Student: One asparagine stands out on this target, the SCP2 sterol-binding domain-containing protein from an Alphaproteobacteria bacterium. It sits in a helix, with two loops of our nanobody against it.

The target sequence is: MTLDTLIARFQDKLKTHPDFRATVKFDLGADGILLVDSTSRPGKVAAQDGEAQLTLTLAKDLLLGFMAGTKDPNVAYLTGKLKVKGPMGLAMKLNALLED

The starting nanobody is: QVQLVESGGGLVQPGGSLRLSCAASGSTLSVLLSGWYRQAPGKQRELVAHILYNGEINYADSVKGRFTISRDNAKNTVYLQMNSLKPEDTAVYYCNEVRGNLVSPRVLNLGFEISWGQGTQVTVSS

The predicted pose of the binder on its target:
Amino acid sequence: MTLDTLIARFQDKLKTHPDFRATVKFDLGADGILLVDSTSRPGKVAAQDGEAQLTLTLAKDLLLGFMAGTKDPNVAYLTGKLKVKGPMGLAMKLNALLED
Amino acid sequence: QVQLVESGGGLVQPGGSLRLSCAASGSTLSVLLSGWYRQAPGKQRELVAHILYNGEINYADSVKGRFTISRDNAKNTVYLQMNSLKPEDTAVYYCNEVRGNLVSPRVLNLGFEISWGQGTQVTVSS
């Protein structure tokens, strides 16, 4: 239910960022896991676990805040509320998914 | 690369005060976080205080109400005012900076430059 909003927003992000090609997992703790796979066309967004090149660990409401422009992802990262695991060169492209 | 130089440490009696300074040079990147850590002999380095570019300040519980962190951006210097010092505050104090090319508070930047100073000794003896 609450992940449906995130799924719809990520699907929209994939449409507006066709050059973004990665598999990204969002570990939202108790709220579940979202898998965003844009390595093929059309890209896929699903509420499921799986292998991914990048893993972001954060609270669901924090992720919604990034996409709404109400939360600063740099502050979240610097304070440990956002954790990013994976190759740094790919991770630097995450704004395709996170920006408002 | 960024060089961080601490000063202001020394020997002080319990109840006394010291002001630590950490001057930065050698970088054009924006300061995203400035902080103070300390390490006593045989212990792990621990956070004392940090200040983020958005103005958020966090203190270790053991120093709340006694220590104050501040930053003077014009002087590229971060300070730690330490009041009501106790023997358990005895440690080497290190300043720390995280710098990066911050385009916007809404754009994640992971290209951070992390720097540490050489440390300054604070000794609080009865």

Tutor: That is target N74, numbering each chain sequentially rather than by an antibody scheme. The binder's CDR3 backbone hydrogen-bonds to it, while CDR1 and CDR2 meet nearby target V75, L78 and T79. All structures and binding effects here are computed, not measured. Each variant is compared with the parent, the best design so far.

Student: In CDR3, binder R106 touches target G69 and forms a salt bridge with D100. What does R106P do?

Tutor: It is predicted to be damaging. Proline rests against target D72, and the salt bridge disappears. Losing the charge and constraining the backbone may both contribute.

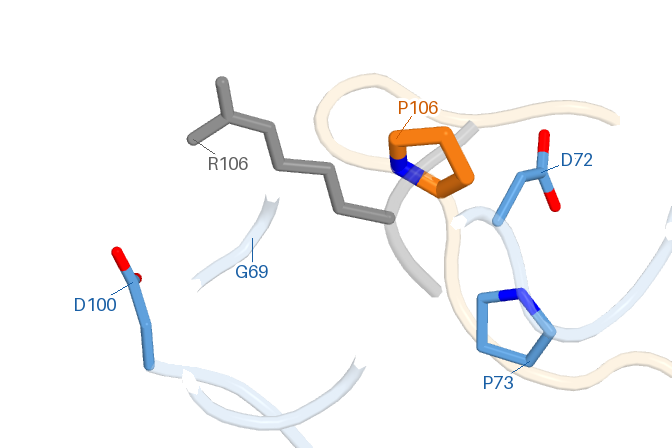
R106P is shown with target G69, D72, P73 and D100, with the old side chain gray, the new one orange and target residues blue, as in all close-ups. Dashes in these pictures mark polar contacts in a single prediction; only those that persist from model to model count as bonds in the text.

Student: And L102E, replacing a CDR3 leucine that lies against target N74?

Tutor: The prediction is that it is tolerated, with little change, so the parent stays. Glutamate finds no lasting partner, while binder V103 takes over against target N74. The leucine's contact seems dispensable.

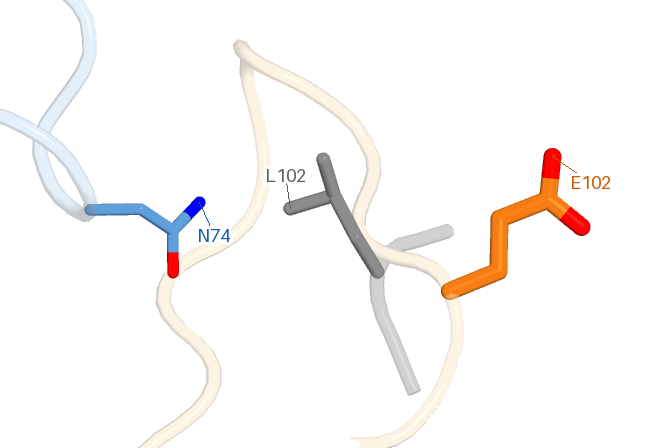
L102E is shown beside target N74.

Student: CDR3's L110 nestles against target Y77, M88 and A91. What about L110G?

Tutor: This is predicted to be advantageous, and becomes the parent. Glycine only grazes target M92, and binder R106 trades its salt bridge with target D100 for one with E99. Added flexibility may let the loop resettle, but the contacts don't explain the gain.

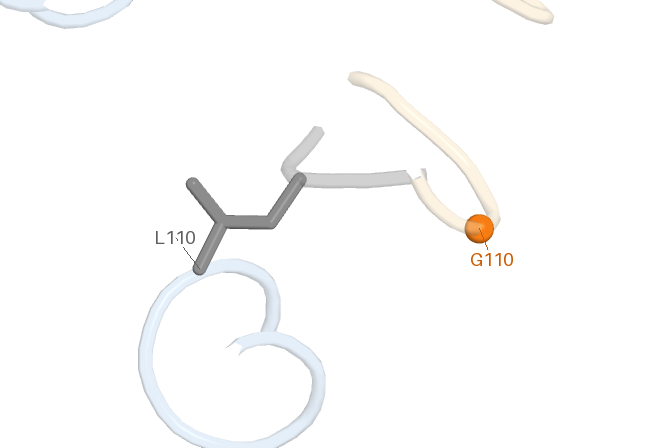
L110G is shown with the old binder overlaid on the new pose and no target residue near enough to draw.

Student: How about V107G+G110L+F112L, all in CDR3? In this parent, V107 touches target A96 and E99, G110 grazes M92, and F112 meets Y77, L78 and M92.

Tutor: That is predicted to be severely damaging, and no reliable binding arrangement emerges. Glycine at 107 might loosen the loop, but the replacements can't be judged separately.

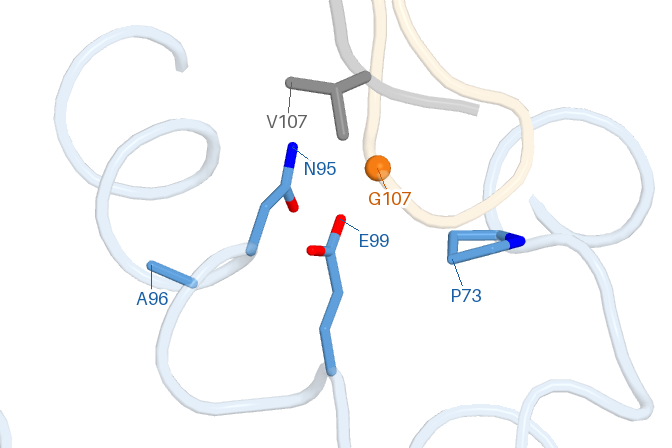
V107G is shown with target P73, N95, A96 and E99.

Student: What of E56F+R106F+F112M? CDR2's E56 skims target V75, T79 and K81. R106 hydrogen-bonds to target G69, N74 and N95 and pairs with E99, while F112 meets Y77, L78 and M92.

Tutor: Again the predicted effect is heavily damaging, with the binder's placement uncertain. Phenylalanine cannot reproduce arginine's salt bridge, which is one possible cause.

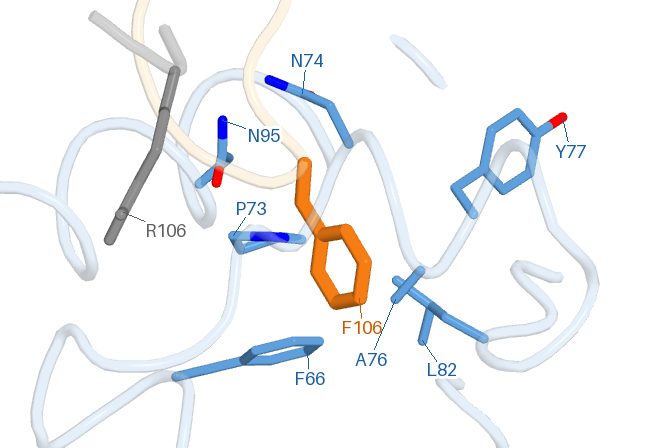
R106F is overlaid on the parent's pose, near target P73, N74, Y77 and N95.

Student: Consider G110L+G111D+F112L. Both CDR3 glycines just brush target M92, and F112 still meets Y77, L78 and M92.

Tutor: This variant is predicted to be strongly advantageous and is carried forward. Binder L110 regains target Y77, M88 and A91, D111 contacts M92, and L112 lies on Y77. Binder L108 recovers a backbone hydrogen bond to target N95. With leucine back, only G111D+F112L differs from the start, so that pair may help seat L110 on this hydrophobic patch.

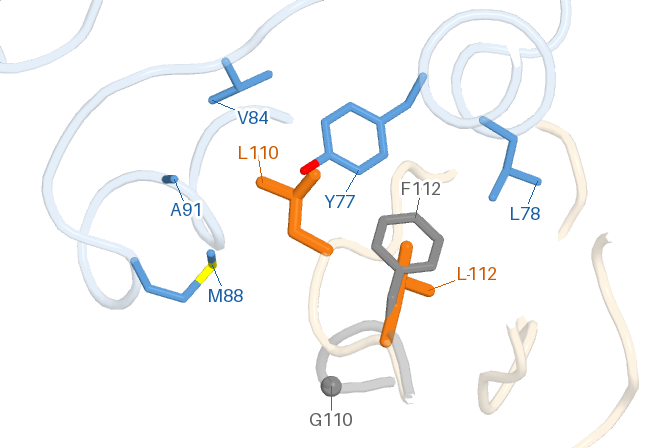
G110L and F112L are shown with target Y77, L78, V84, M88 and A91, the old binder overlaid on the new pose.

Student: What happens with Y53R+P105V+L110I? CDR2's Y53 hydrogen-bonds to target D72 and covers N74, V75 and L78. CDR3's P105 skims target D72, P73 and N74, and L110 occupies its patch.

Tutor: Predictions make it very damaging, and give no trustworthy complex. Removing the ring, freeing the backbone at 105 or moving the branch point at 110 could each disturb the fit.

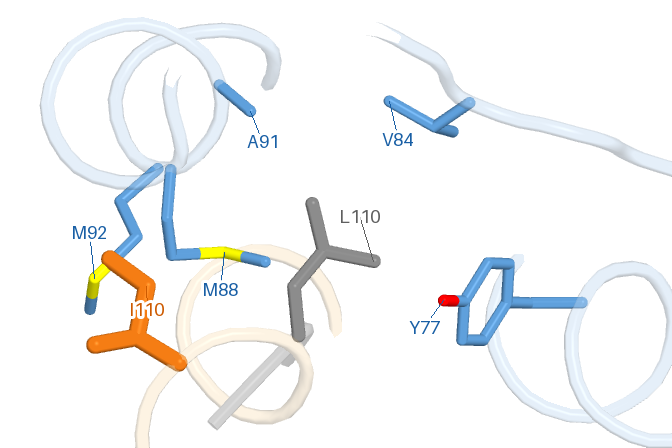
L110I is overlaid on the parent's pose, with target Y77, V84, M88, A91 and M92.

Student: And L33G+V107G+L112P? CDR1's L33 touches target L78, V107's backbone bonds to N74, and L112 rests on Y77.

Tutor: It is predicted to be badly damaging, with no dependable docking. The glycines remove hydrophobic surface and proline restricts the backbone, so several causes are plausible.

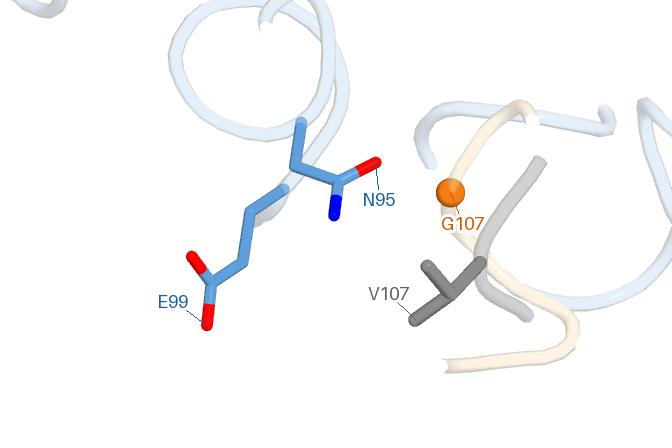
V107G is shown near target N95 and E99.

Student: What about L110F alone, where leucine meets target Y77, M88 and A91?

Tutor: The replacement is predicted to be sharply damaging. Phenylalanine keeps those neighbours and adds target V84 and M92, but binder L108 slips off target L82. The ring probably crowds the patch and shifts the loop, so touching more need not mean fitting better.

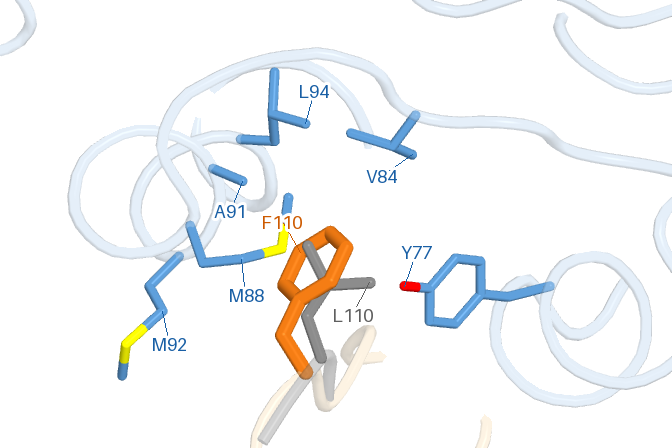
L110F is shown among target Y77, V84, M88, A91, M92 and L94.

Student: Take Y53R+V107Q+L110V. These positions hold the bond to target D72, a backbone bond to N74, and the packing on Y77, M88 and A91, respectively.

Tutor: A very damaging result is predicted, without a credible bound position. Valine may be too short for the patch, although the other replacements could equally be responsible.

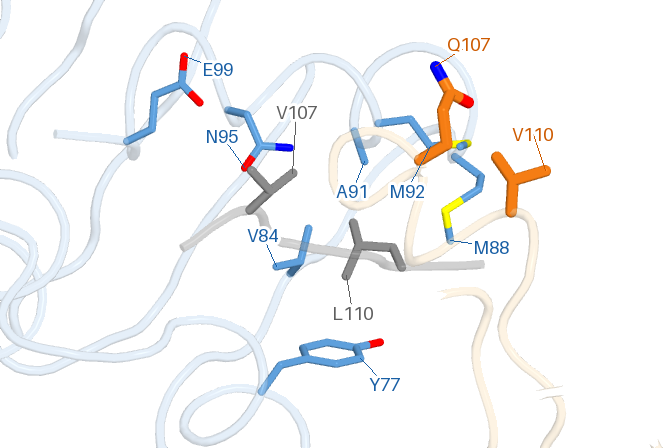
L110V and V107Q are overlaid on the parent's pose, with target Y77, M88, A91, N95 and E99.

Student: CDR3's N109 bonds to target N74 through its backbone. How does N109L fare?

Tutor: It is predicted to be damaging. The backbone bond survives, so the contacts offer no clear explanation. Asparagine may suit the loop's shape better.

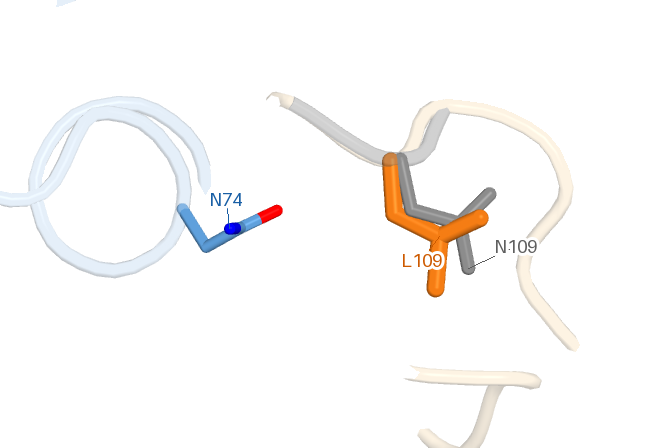
N109L is shown beside target N74.

Student: And N101L+L102F+V107R, within CDR3? N101 has no consistent partner, L102 touches target N74, and V107's backbone bonds to it.

Tutor: The combination is predicted to be advantageous, making it the parent. Binder R107 keeps the backbone bond, lies along target N95 and forms a salt bridge with E99. Neither L101 nor F102 holds a stable target contact. The charge pairing is a likely contributor, though no variant isolates it.

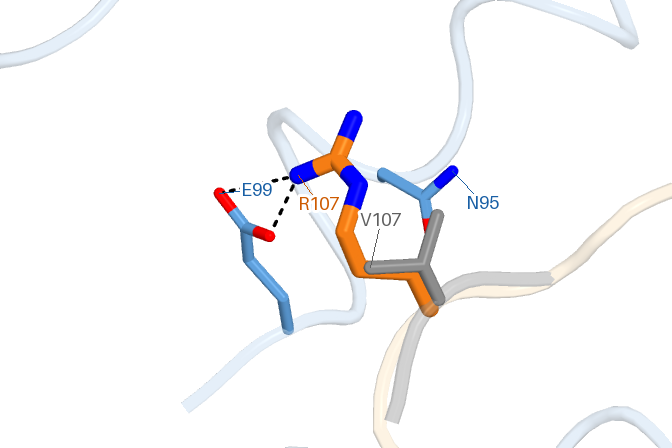
V107R is shown with target N95 and E99.

Student: What does P105R+R106I+L110M do? P105 now rests on target D72, R106 pairs with D100, and L110 sits on Y77, M88 and A91.

Tutor: It comes out as severely damaging in the predictions, which leave the binding geometry unresolved. Isoleucine can't keep the salt bridge, and the other replacements bring more flexibility, so blame is hard to assign.

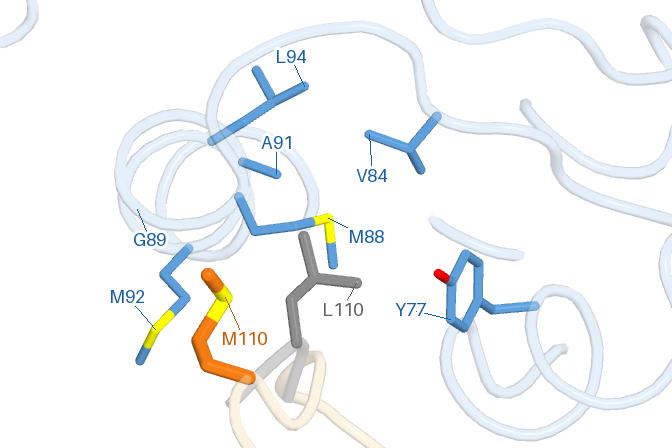
L110M is shown with target Y77, V84, M88, A91 and M92.

Student: How about L52M+N58Y+R107T? In CDR2, L52 covers target V75, L78 and T79, and N58 grazes T79. R107 engages target N74, N95 and E99.

Tutor: This is predicted to be strongly damaging. Binder M52 keeps leucine's neighbours, Y58 finds no lasting partner, and D111 leaves target M92. Threonine still bonds to target N74 but offers E99 only a neutral hydrogen bond, perhaps a poor substitute for the salt bridge.

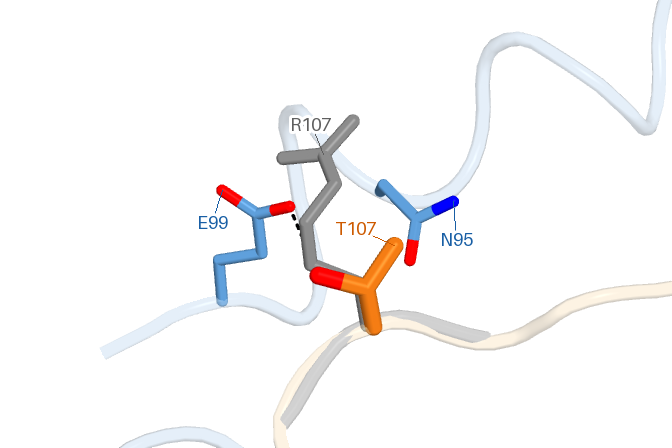
R107T is shown with target N95 and E99.

Student: And V98L+R107N+L108H in CDR3? Binder V98 touches target L78, and R107 pairs with E99. L108 lies against target P73, Y77 and L82, its backbone bonding to N95.

Tutor: The predicted outcome is highly damaging, with no convincing placement. Polar histidine may suit those hydrophobic neighbours poorly, and the charge at 107 goes too.

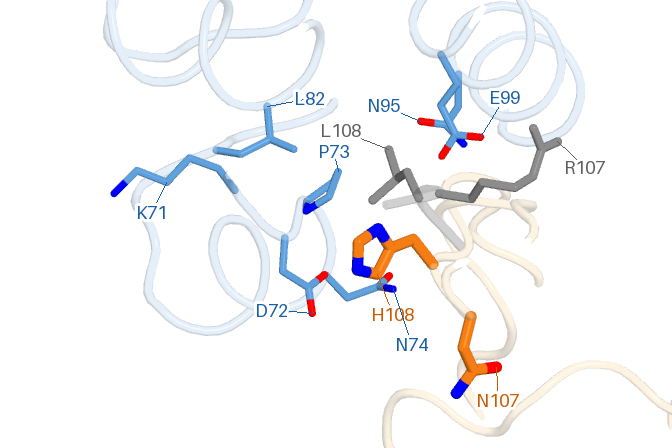
L108H and R107N are shown with target P73, N74, L82, N95 and E99.

Student: What about Y53F? The tyrosine bonds to target D72 and covers N74, V75 and L78.

Tutor: Removing that hydroxyl is predicted to be damaging. The ring stays on target V75 and L78 but loses D72 and N74, and binder L52 and N54 also shed contacts. The hydrogen bond probably helps position CDR2.

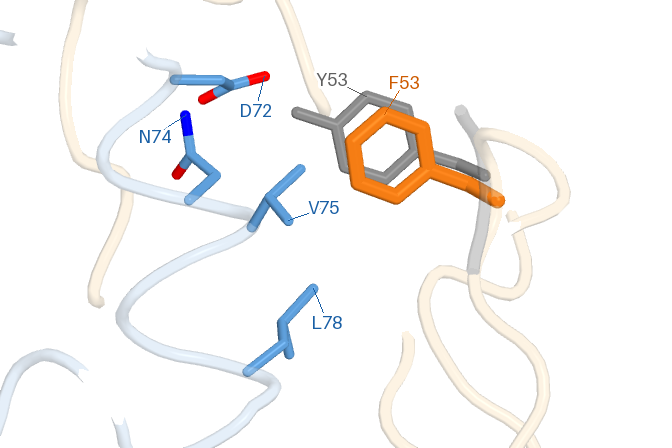
Y53F is shown with target D72, N74, V75 and L78.

Student: And L33I+H50L+R107Y? L33 touches target L78, CDR2's H50 brushes T79, and R107 engages N74, N95 and E99.

Tutor: That is predicted to be heavily damaging. Binder I33 keeps target L78, but binder L52 and V98 lose it, and L50 makes no stable contact. Tyrosine retains target N74 and N95 without the salt bridge. Both looser packing and lost charge may matter.

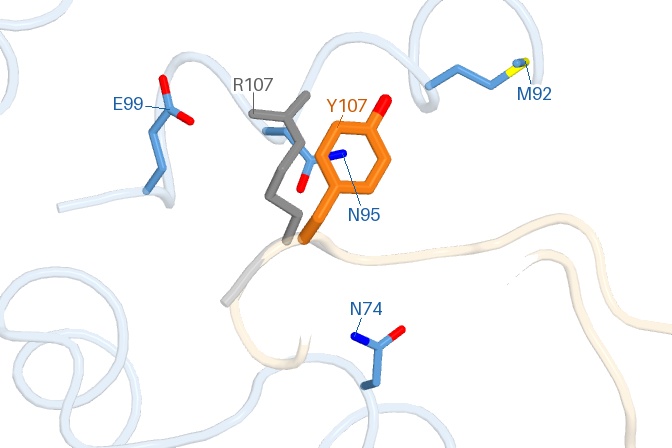
R107Y is shown with target N74, M92, N95 and E99.

Student: Which design is best overall?

Tutor: The one carrying N101L+L102F+V107R+G111D+F112L. It is predicted to be far better than the start, and its interface is modelled with confidence.

Its sequence is: QVQLVESGGGLVQPGGSLRLSCAASGSTLSVLLSGWYRQAPGKQRELVAHILYNGEINYADSVKGRFTISRDNAKNTVYLQMNSLKPEDTAVYYCNEVRGLFVSPRRLNLDLEISWGQGTQVTVSS

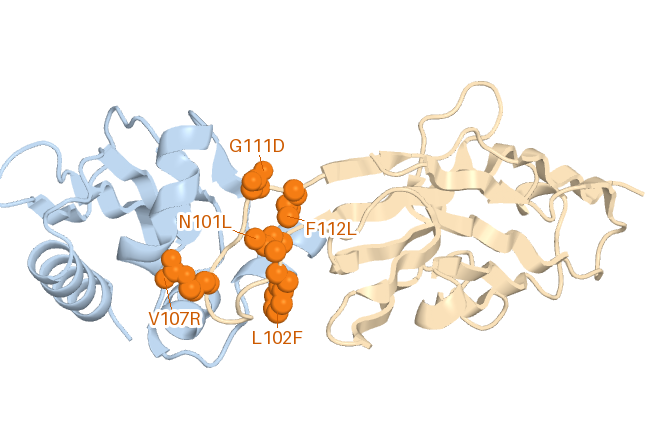
The final complex is shown with the target pale blue, the binder pale orange and side chains that differ from the start as orange spheres.

Student: So what does this target want from a binder?

Tutor: The predictions favor a CDR3 whose backbone hydrogen-bonds to target N74 and N95, with hydrophobic side chains of moderate size. Binder L108 meets target P73, Y77 and L82, while L110 meets Y77, M88 and A91, best accompanied by D111 and L112. They favor arginines at binder 106 and 107, facing target D100 and E99, though the evidence for 107 comes from combined replacements. Binder Y53 supplies a ring for target V75 and L78 and a hydroxyl for D72, with binder L33, L52 and V98 also surrounding target L78.

The predictions argue against proline at binder 106, leucine at 109, phenylalanine at 110 and losing the hydroxyl at 53. Glycine at 110 is advantageous in the starting loop, but they prefer leucine there once 111 and 112 change with it.